The binder covered a patch of aldose 1-epimerase where strands bearing tryptophans and arginines meet loops dotted with prolines and acidic side chains. The binder itself was a 76-residue miniprotein with three helices. All structures and binding effects here were computed, and none was measured in a laboratory.

Target sequence: MAIRLDNGQLRLVVAPELGGCVVRFDALTAAGPLPLFRPGSETDDDPNKMGLYPLLPWSNRISDGGFDWRGRHYSLVANLAGEPLPIHGDGWQQAWQVEHQGQTELRLGLCSSWQPPFDYRAVLMYRLEEGSLTVELMLTHLGDIPAPYGLGLHPWFPRSADVRLEAPVDGVWEVDAEQLPTRWRRMEADDSWNFAVAASLPAGRIDNLFTGWNGQALLSWPERGIALDVTTLPNLSRYLLFSPGENADFFCFEPVSHDVDAHHFPDPTAQGLVELQRGQSLRQQWRFWLSEATR

Starting binder: MTKEERERIRRDLERLGGPDAVQEYLKRILKRLQKALAALESGDGEEGDEEQKAKIRQAIKDVKADLEVLAALEEQ

Backbone model:
Amino acid sequence: MAIRLDNGQLRLVVAPELGGCVVRFDALTAAGPLPLFRPGSETDDDPNKMGLYPLLPWSNRISDGGFDWRGRHYSLVANLAGEPLPIHGDGWQQAWQVEHQGQTELRLGLCSSWQPPFDYRAVLMYRLEEGSLTVELMLTHLGDIPAPYGLGLHPWFPRSADVRLEAPVDGVWEVDAEQLPTRWRRMEADDSWNFAVAASLPAGRIDNLFTGWNGQALLSWPERGIALDVTTLPNLSRYLLFSPGENADFFCFEPVSHDVDAHHFPDPTAQGLVELQRGQSLRQQWRFWLSEATR
Amino acid sequence: MTKEERERIRRDLERLGGPDAVQEYLKRILKRLQKALAALESGDGEEGDEEQKAKIRQAIKDVKADLEVLAALEEQ
Repeated sequence: MAIRLDNGQLRLVVAPELGGCVVRFDALTAAGPLPLFRPGSETDDDPNKMGLYPLLPWSNRISDGGFDWRGRHYSLVANLAGEPLPIHGDGWQQAWQVEHQGQTELRLGLCSSWQPPFDYRAVLMYRLEEGSLTVELMLTHLGDIPAPYGLGLHPWFPRSADVRLEAPVDGVWEVDAEQLPTRWRRMEADDSWNFAVAASLPAGRIDNLFTGWNGQALLSWPERGIALDVTTLPNLSRYLLFSPGENADFFCFEPVSHDVDAHHFPDPTAQGLVELQRGQSLRQQWRFWLSEATR
Repeated sequence: MTKEERERIRRDLERLGGPDAVQEYLKRILKRLQKALAALESGDGEEGDEEQKAKIRQAIKDVKADLEVLAALEEQ
């Protein structure tokens, strides 16, 4: 059953039973709702057709179908049809329980032990406040064996020819055919993937993790006269950009805490994963601030 | 490599977890790419396979070049 938050300026529709995802996020205007995320449908049951879903206990792919941790191997089940590698953890595919519902705030809870070493409790909070949406995740490890965790969001944004992205980075990971990182390259001033200054999305496909980010971005649609400022607390240093190409009606800008396949680096915590002992918690907040953009 | 290029590369690597961590990951990826190429080379030879093989060969070349840069940075 979908839940609606409305503060008179913004409206959020959430599907707790479908990964706690956001179905729609709209600005309320005299001409009607103006979508800020790619709008989904309450009759769909696929989180990948919605506006946003949470990423926990990790984001993106883990190679080789699992990883080693503290001297033991953990095999993971591939969890998305058509994708041979485990991806995005399980939070986006689980039913979340409603713990609190107000007119402008929603708090969801999840307990999950679907695959070792992950055994956790999480709280997902949505809050509307004037022209902003705050999303917060807090994850607590419940297992006896310490485990590596990461948090992220997977929002889907409307794509029109006028969209601009400003999100400065130091570099980007190139990928192989399985979308696993192969080489890091520095972001140079003349690179068409350089978003140090607000720029259009290139016509070609991008599906890559960008690094050295300061945790703040601006997305703008000048023909609609609007922009979204994205901030993170603590500041995140990584995001995924998924732009299928100029003919798509969406793109994804995914602020995340760790590198793709970080579990297979020699020191996964240097790649942004956080090892939690039983009872320890990891918290991340994202905010989307609606503002005006000049044409 | 110039001294300035070496220092810039070292700073970049530190943000990625350090040169040893990046080197170990690249060696792992190199092995994966080499296995993927070998599997395609034993296949039917469809035209799509030839484009995929060419991409894998280029990726292997790029990873090997990156490993050579990392090895050069270990010089004093």

Initially, helix 1 lay across target W173 and W184, helix 2 ran along the loops around target D64, P181 and F265, and helix 3 met target R183. Each variant was built from and compared with the parent sequence, the best design up to that point.

## A21F/R32F/D66Y

The predicted grip of the A21F/R32F/D66Y variant loosened sharply. Binder R32 had bonded to target S63 and D64, D66 had paired with target R183, and A21 had grazed target F265 and P266. Replacing salt bridges with aromatic rings may have hurt, but no reliable pose emerged to show what happened.

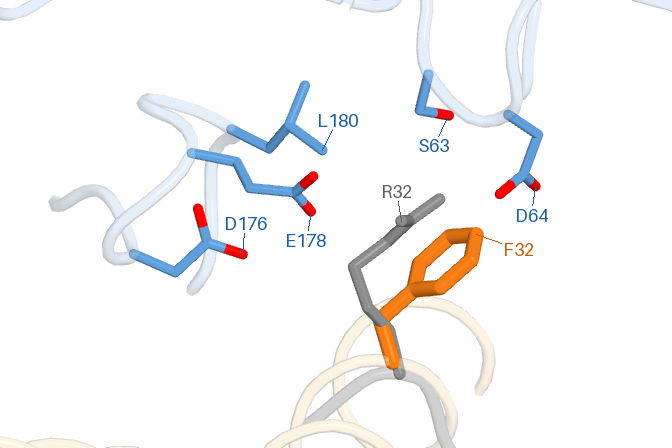
R32F overlaid on the earlier pose near target S63, D64 and L180, with the old side chain gray, the new one orange and target residues blue. The close-ups each come from a single predicted structure, whose polar contacts are dashed; the text goes by what most predictions agree on, which may be fewer bonds.

## D12F/Q52K

Relative to the parent sequence, D12F/Q52K strengthened the predicted association, and both mutations were kept. In helix 1, D12 had touched target W184 and paired with R186. The pose shifted, and F12 settled against target W173 and R183, plausibly a good setting for an aromatic ring. In helix 3, K52 made no lasting contact, whereas Q52 had brushed target A177.

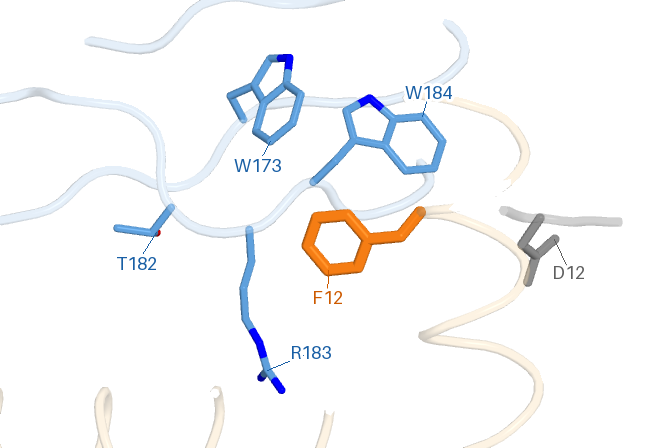
D12F beside target W173, R183 and W184, with the old binder overlaid on the new pose.

## L16R/R28L

Adding L16R/R28L was expected to make binding much weaker. Binder L16 had rested against target W173 and F265, while R28 had bonded to target S63, D64 and H264. A charge among those aromatic rings could be costly, though the variant's pose was too uncertain to tell.

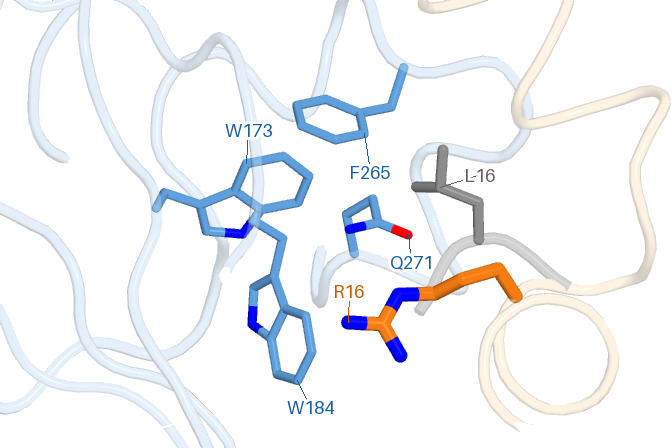
L16R overlaid on the earlier pose near target W173 and F265.

## R15Y/A21K/A36F

With R15Y/A21K/A36F in place, the modelled binder engaged the target better, and this became the parent sequence. In helix 1, Y15 gave up arginine's salt bridge to target D170, stayed against W173, W184 and T211, and hydrogen-bonded to D259. Tyrosine seems suited to a site offering both rings and a carboxylate. In helix 2, K21 reached target D267 and F36 met target E178, so any of the three could have helped.

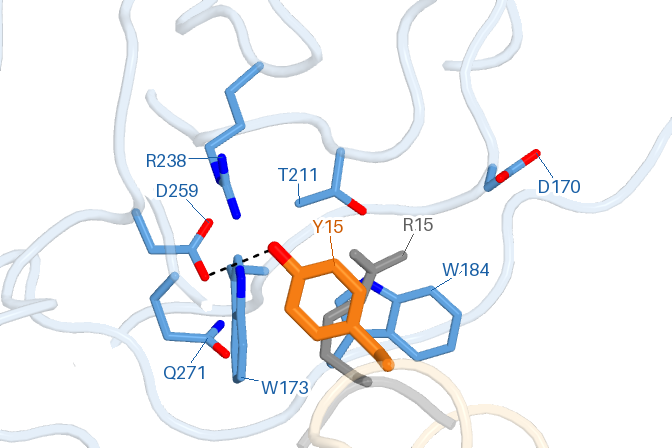
R15Y among target D170, W173, W184, T211 and D259.

## R8E/R11V

The computed grip of R8E/R11V loosened. In helix 1, E8 turned a like-charge encounter with target R183 into a salt bridge, but binder D62 lost its own bridge to that arginine, perhaps through competition. V11 kept contact with target W184 but, unlike R11, missed R186.

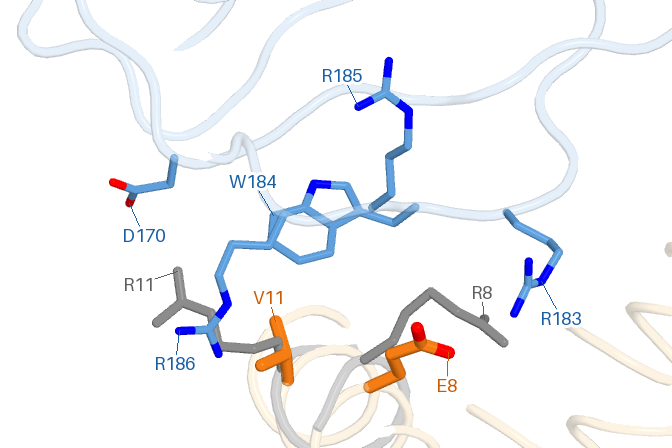
R8E and R11V near target R183, W184 and R186.

## F12W/E24A/R28G

F12W/E24A/R28G greatly weakened the predicted association. Binder W12 added contacts with target T182 and R183, and A24 still touched target P266. G28 lost the arginine's bonds to target S63, D64 and H264. Glycine may also have destabilized helix 2, or tryptophan may have been too bulky.

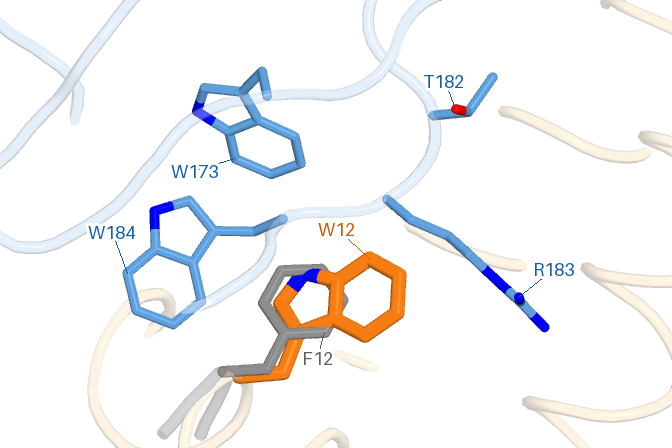
F12W against target W173, T182, R183 and W184.

## E7Q/I29W

E7Q/I29W was predicted to make binding weaker. Binder Q7 lost the salt bridge to target R186, while W29 extended from target T182 to R183. The large ring may have crowded helix 2, since binder R32, L33 and F36 lost contacts with target P181, D176 and E178, respectively.

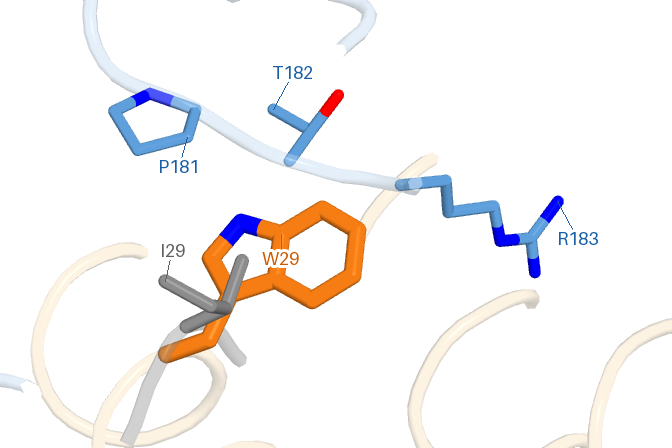
I29W beside target P181, T182 and R183.

## R11N/V22T/F36A

Carrying R11N/V22T/F36A, the binder was expected to engage the target about as well as the parent, which stayed unchanged. Binder N11 replaced a like-charge encounter with a hydrogen bond to target R186, while A36 lost contact with target E178. Position 22 had no lasting contact either way. These effects may have been small or may have cancelled.

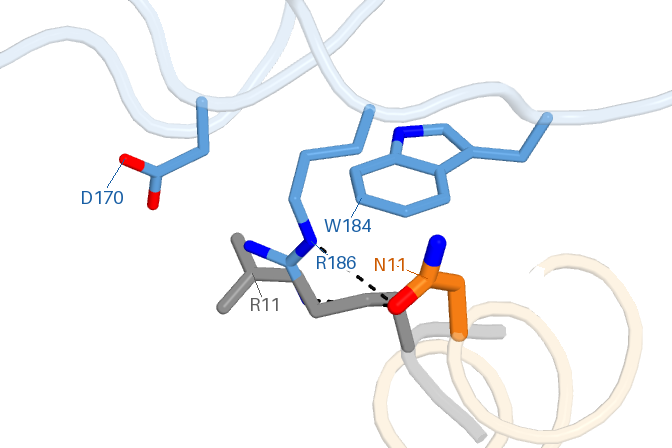
R11N near target W184 and R186.

## I56T

The modelled grip of I56T tightened, and the mutation was carried forward. In helix 3, I56 had made no lasting contact, and T56 only grazed target A177. However, binder K52 now met target A177, and K55 met both D176 and A177. The smaller, polar side chain may have let the helix settle against this loop.

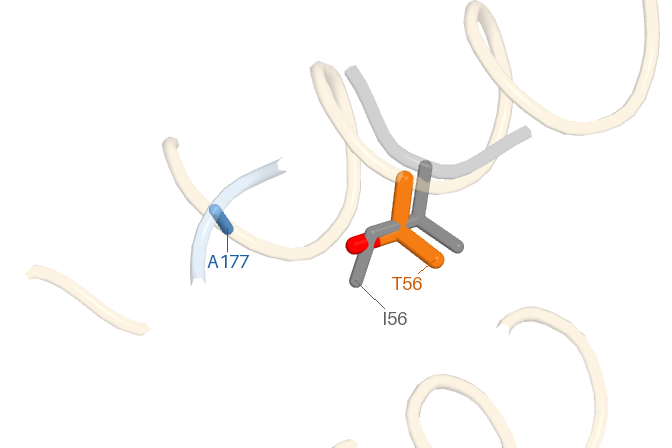
I56T beside target A177.

## R8E/I29L/L33M

Relative to the parent, R8E/I29L/L33M weakened the computed association. This time binder E8 sat near target E188, a potentially repulsive pairing. L29 and M33 both still touched target T182, but binder positions 33 and 55 lost contact with target D176. Either charge or altered shape could have been responsible.

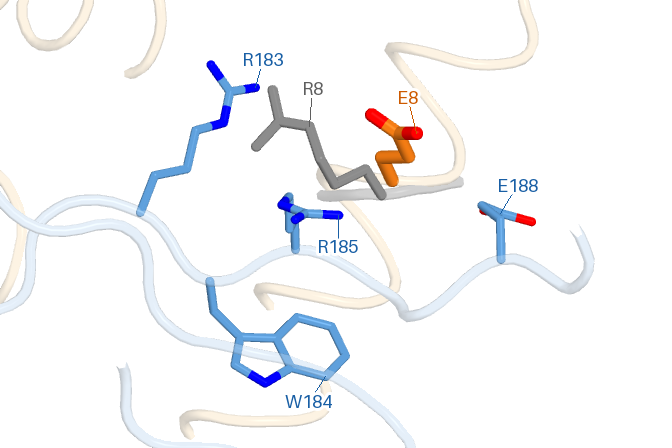
R8E near target R183, R185 and E188.

## F12L/R28A

Adding F12L/R28A was expected to leave binding about the same, and the parent was retained. Binder L12 only skimmed target W173 and W184, and A28 lost the bonds to target D64 and H264. The contacts do not explain this tolerance, but it suggests that losing R28's bonds was not enough to cause the earlier large drops.

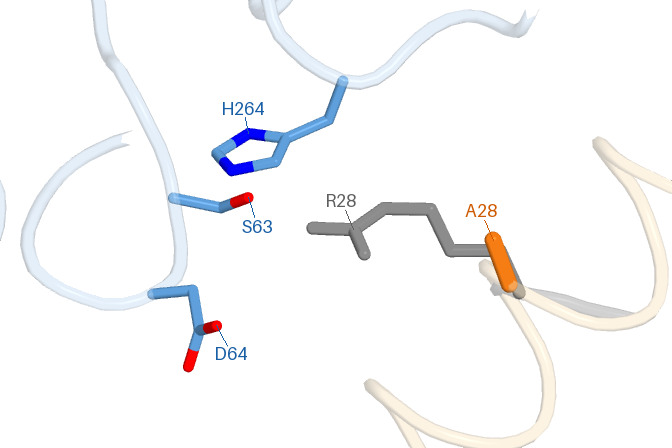
R28A near target S63, D64 and H264.

## F12M/L16Q/D62W

With F12M/L16Q/D62W, the modelled binder engaged the target far worse. Binder M12 and Q16 made only glancing contacts where F12 and L16 had rested on the target's aromatic rings. In helix 3, W62 touched target R183 but could not form aspartate's salt bridge. As with L16R, a polar residue at position 16 was a plausible but unproven cause.

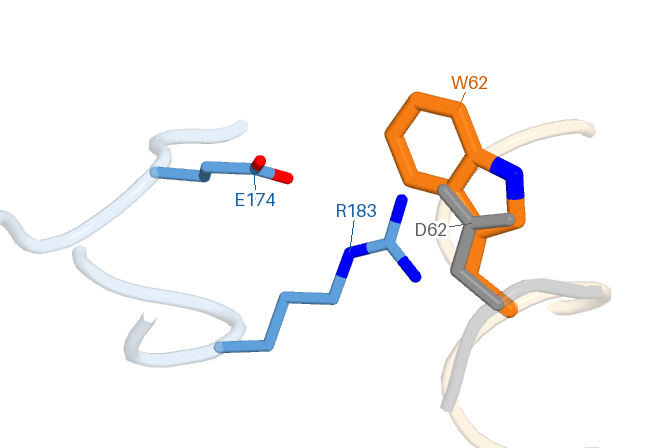
D62W near target E174 and R183.

## K21R

The predicted grip of K21R neither tightened nor loosened appreciably, so lysine stayed. Binder R21 kept the contacts with target P266 and D267 and added a salt bridge to D267. Either long, positive side chain appeared to suit this loop.

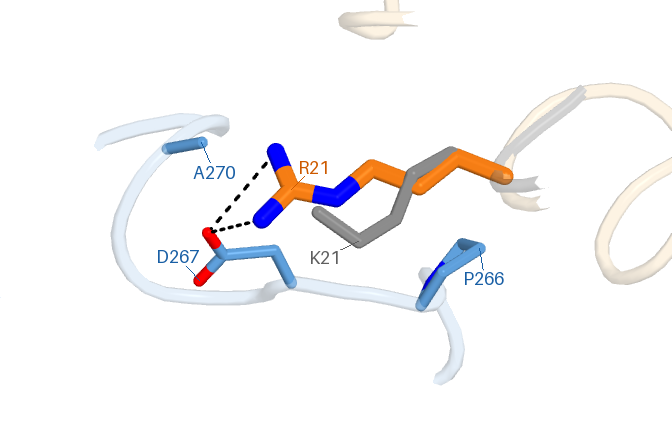
K21R beside target P266 and D267.

## R8N/K21R/E24M

R8N/K21R/E24M barely altered the computed association and was not kept. Binder N8 left target R183 and R185 to hydrogen-bond with the backbone of W184 and R186. R21 again paired with target D267, and M24 touched target P266 as glutamate had. Positions 8 and 24 apparently did not require a charge.

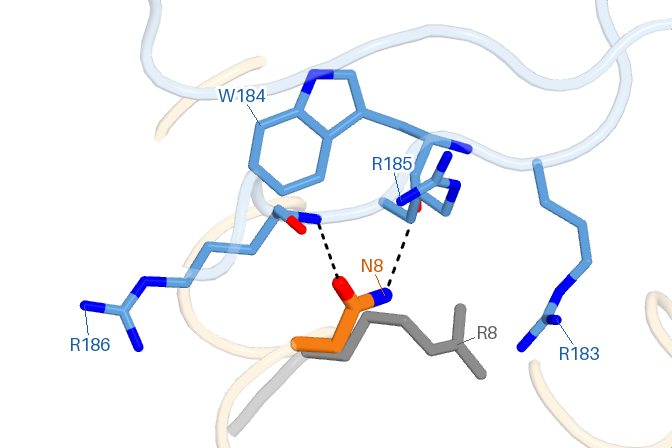
R8N alongside target R183, W184, R185 and R186.

## R11D/Y25F

Adding R11D/Y25F was predicted to make binding tighter, and both mutations entered the parent sequence. In helix 1, D11 turned a like-charge encounter with target R186 into a salt bridge, and binder E14 took over from E7 in pairing with that arginine. In helix 2, F25 lost tyrosine's hydrogen bonds to the backbone of target P181 and T182 but stayed against W173, F265 and P266. Better charge matching is an appealing explanation, although neither mutation was tested alone.

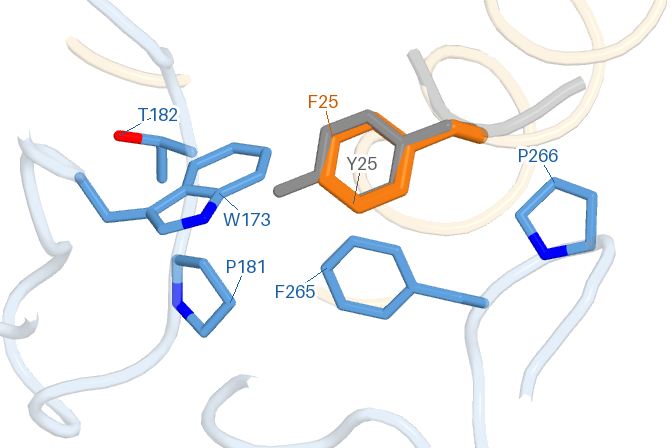
Y25F among target W173, P181, T182, F265 and P266.

## K35R/R57K

With K35R/R57K, the binder was expected to engage the target about as well as before, so the parent stood. Binder R35 preserved lysine's salt bridge to target D64, and position 57 had no lasting contact with either side chain. Both swaps conserved charge, which probably limited their effect.

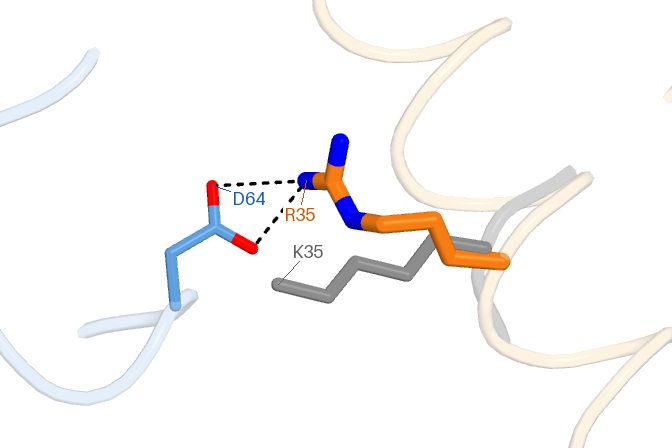
K35R beside target D64.

## What the predictions favor

The best design combined R11D, D12F, R15Y, A21K, Y25F, A36F, Q52K and I56T. It had a confidently modelled interface and was predicted to bind far better than the starting binder.

Final binder: MTKEERERIRDFLEYLGGPDKVQEFLKRILKRLQKFLAALESGDGEEGDEEKKAKTRQAIKDVKADLEVLAALEEQ

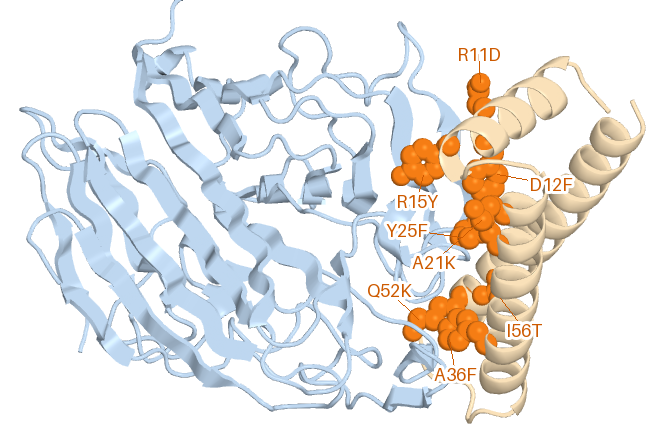
The final complex, with the target pale blue, the binder pale orange and side chains that differ from the start as orange spheres.

The predictions favored a largely hydrophobic center, with binder F12, Y15, L16 and F25 covering target W173, W184 and F265, and Y15's hydroxyl reaching target D259. Around it, they favored complementary charges: acids at binder 11 and 14 for target R186, acids at 62 and 66 for target R183, and positive side chains at 21, 32 and 35 for the target's loop aspartates. A small threonine at binder 56, facing target A177, was the only improvement traced to a single mutation.

The calculations argued for caution with polar residues at binder 16, tryptophan at 12, glycine at 28, glutamate at 8, aromatics at 32, 62 or 66, and replacements for I29. Each appeared only in combinations, so none was convicted alone. Nor did extra contacts guarantee progress, since K21R gained a salt bridge with no predicted benefit.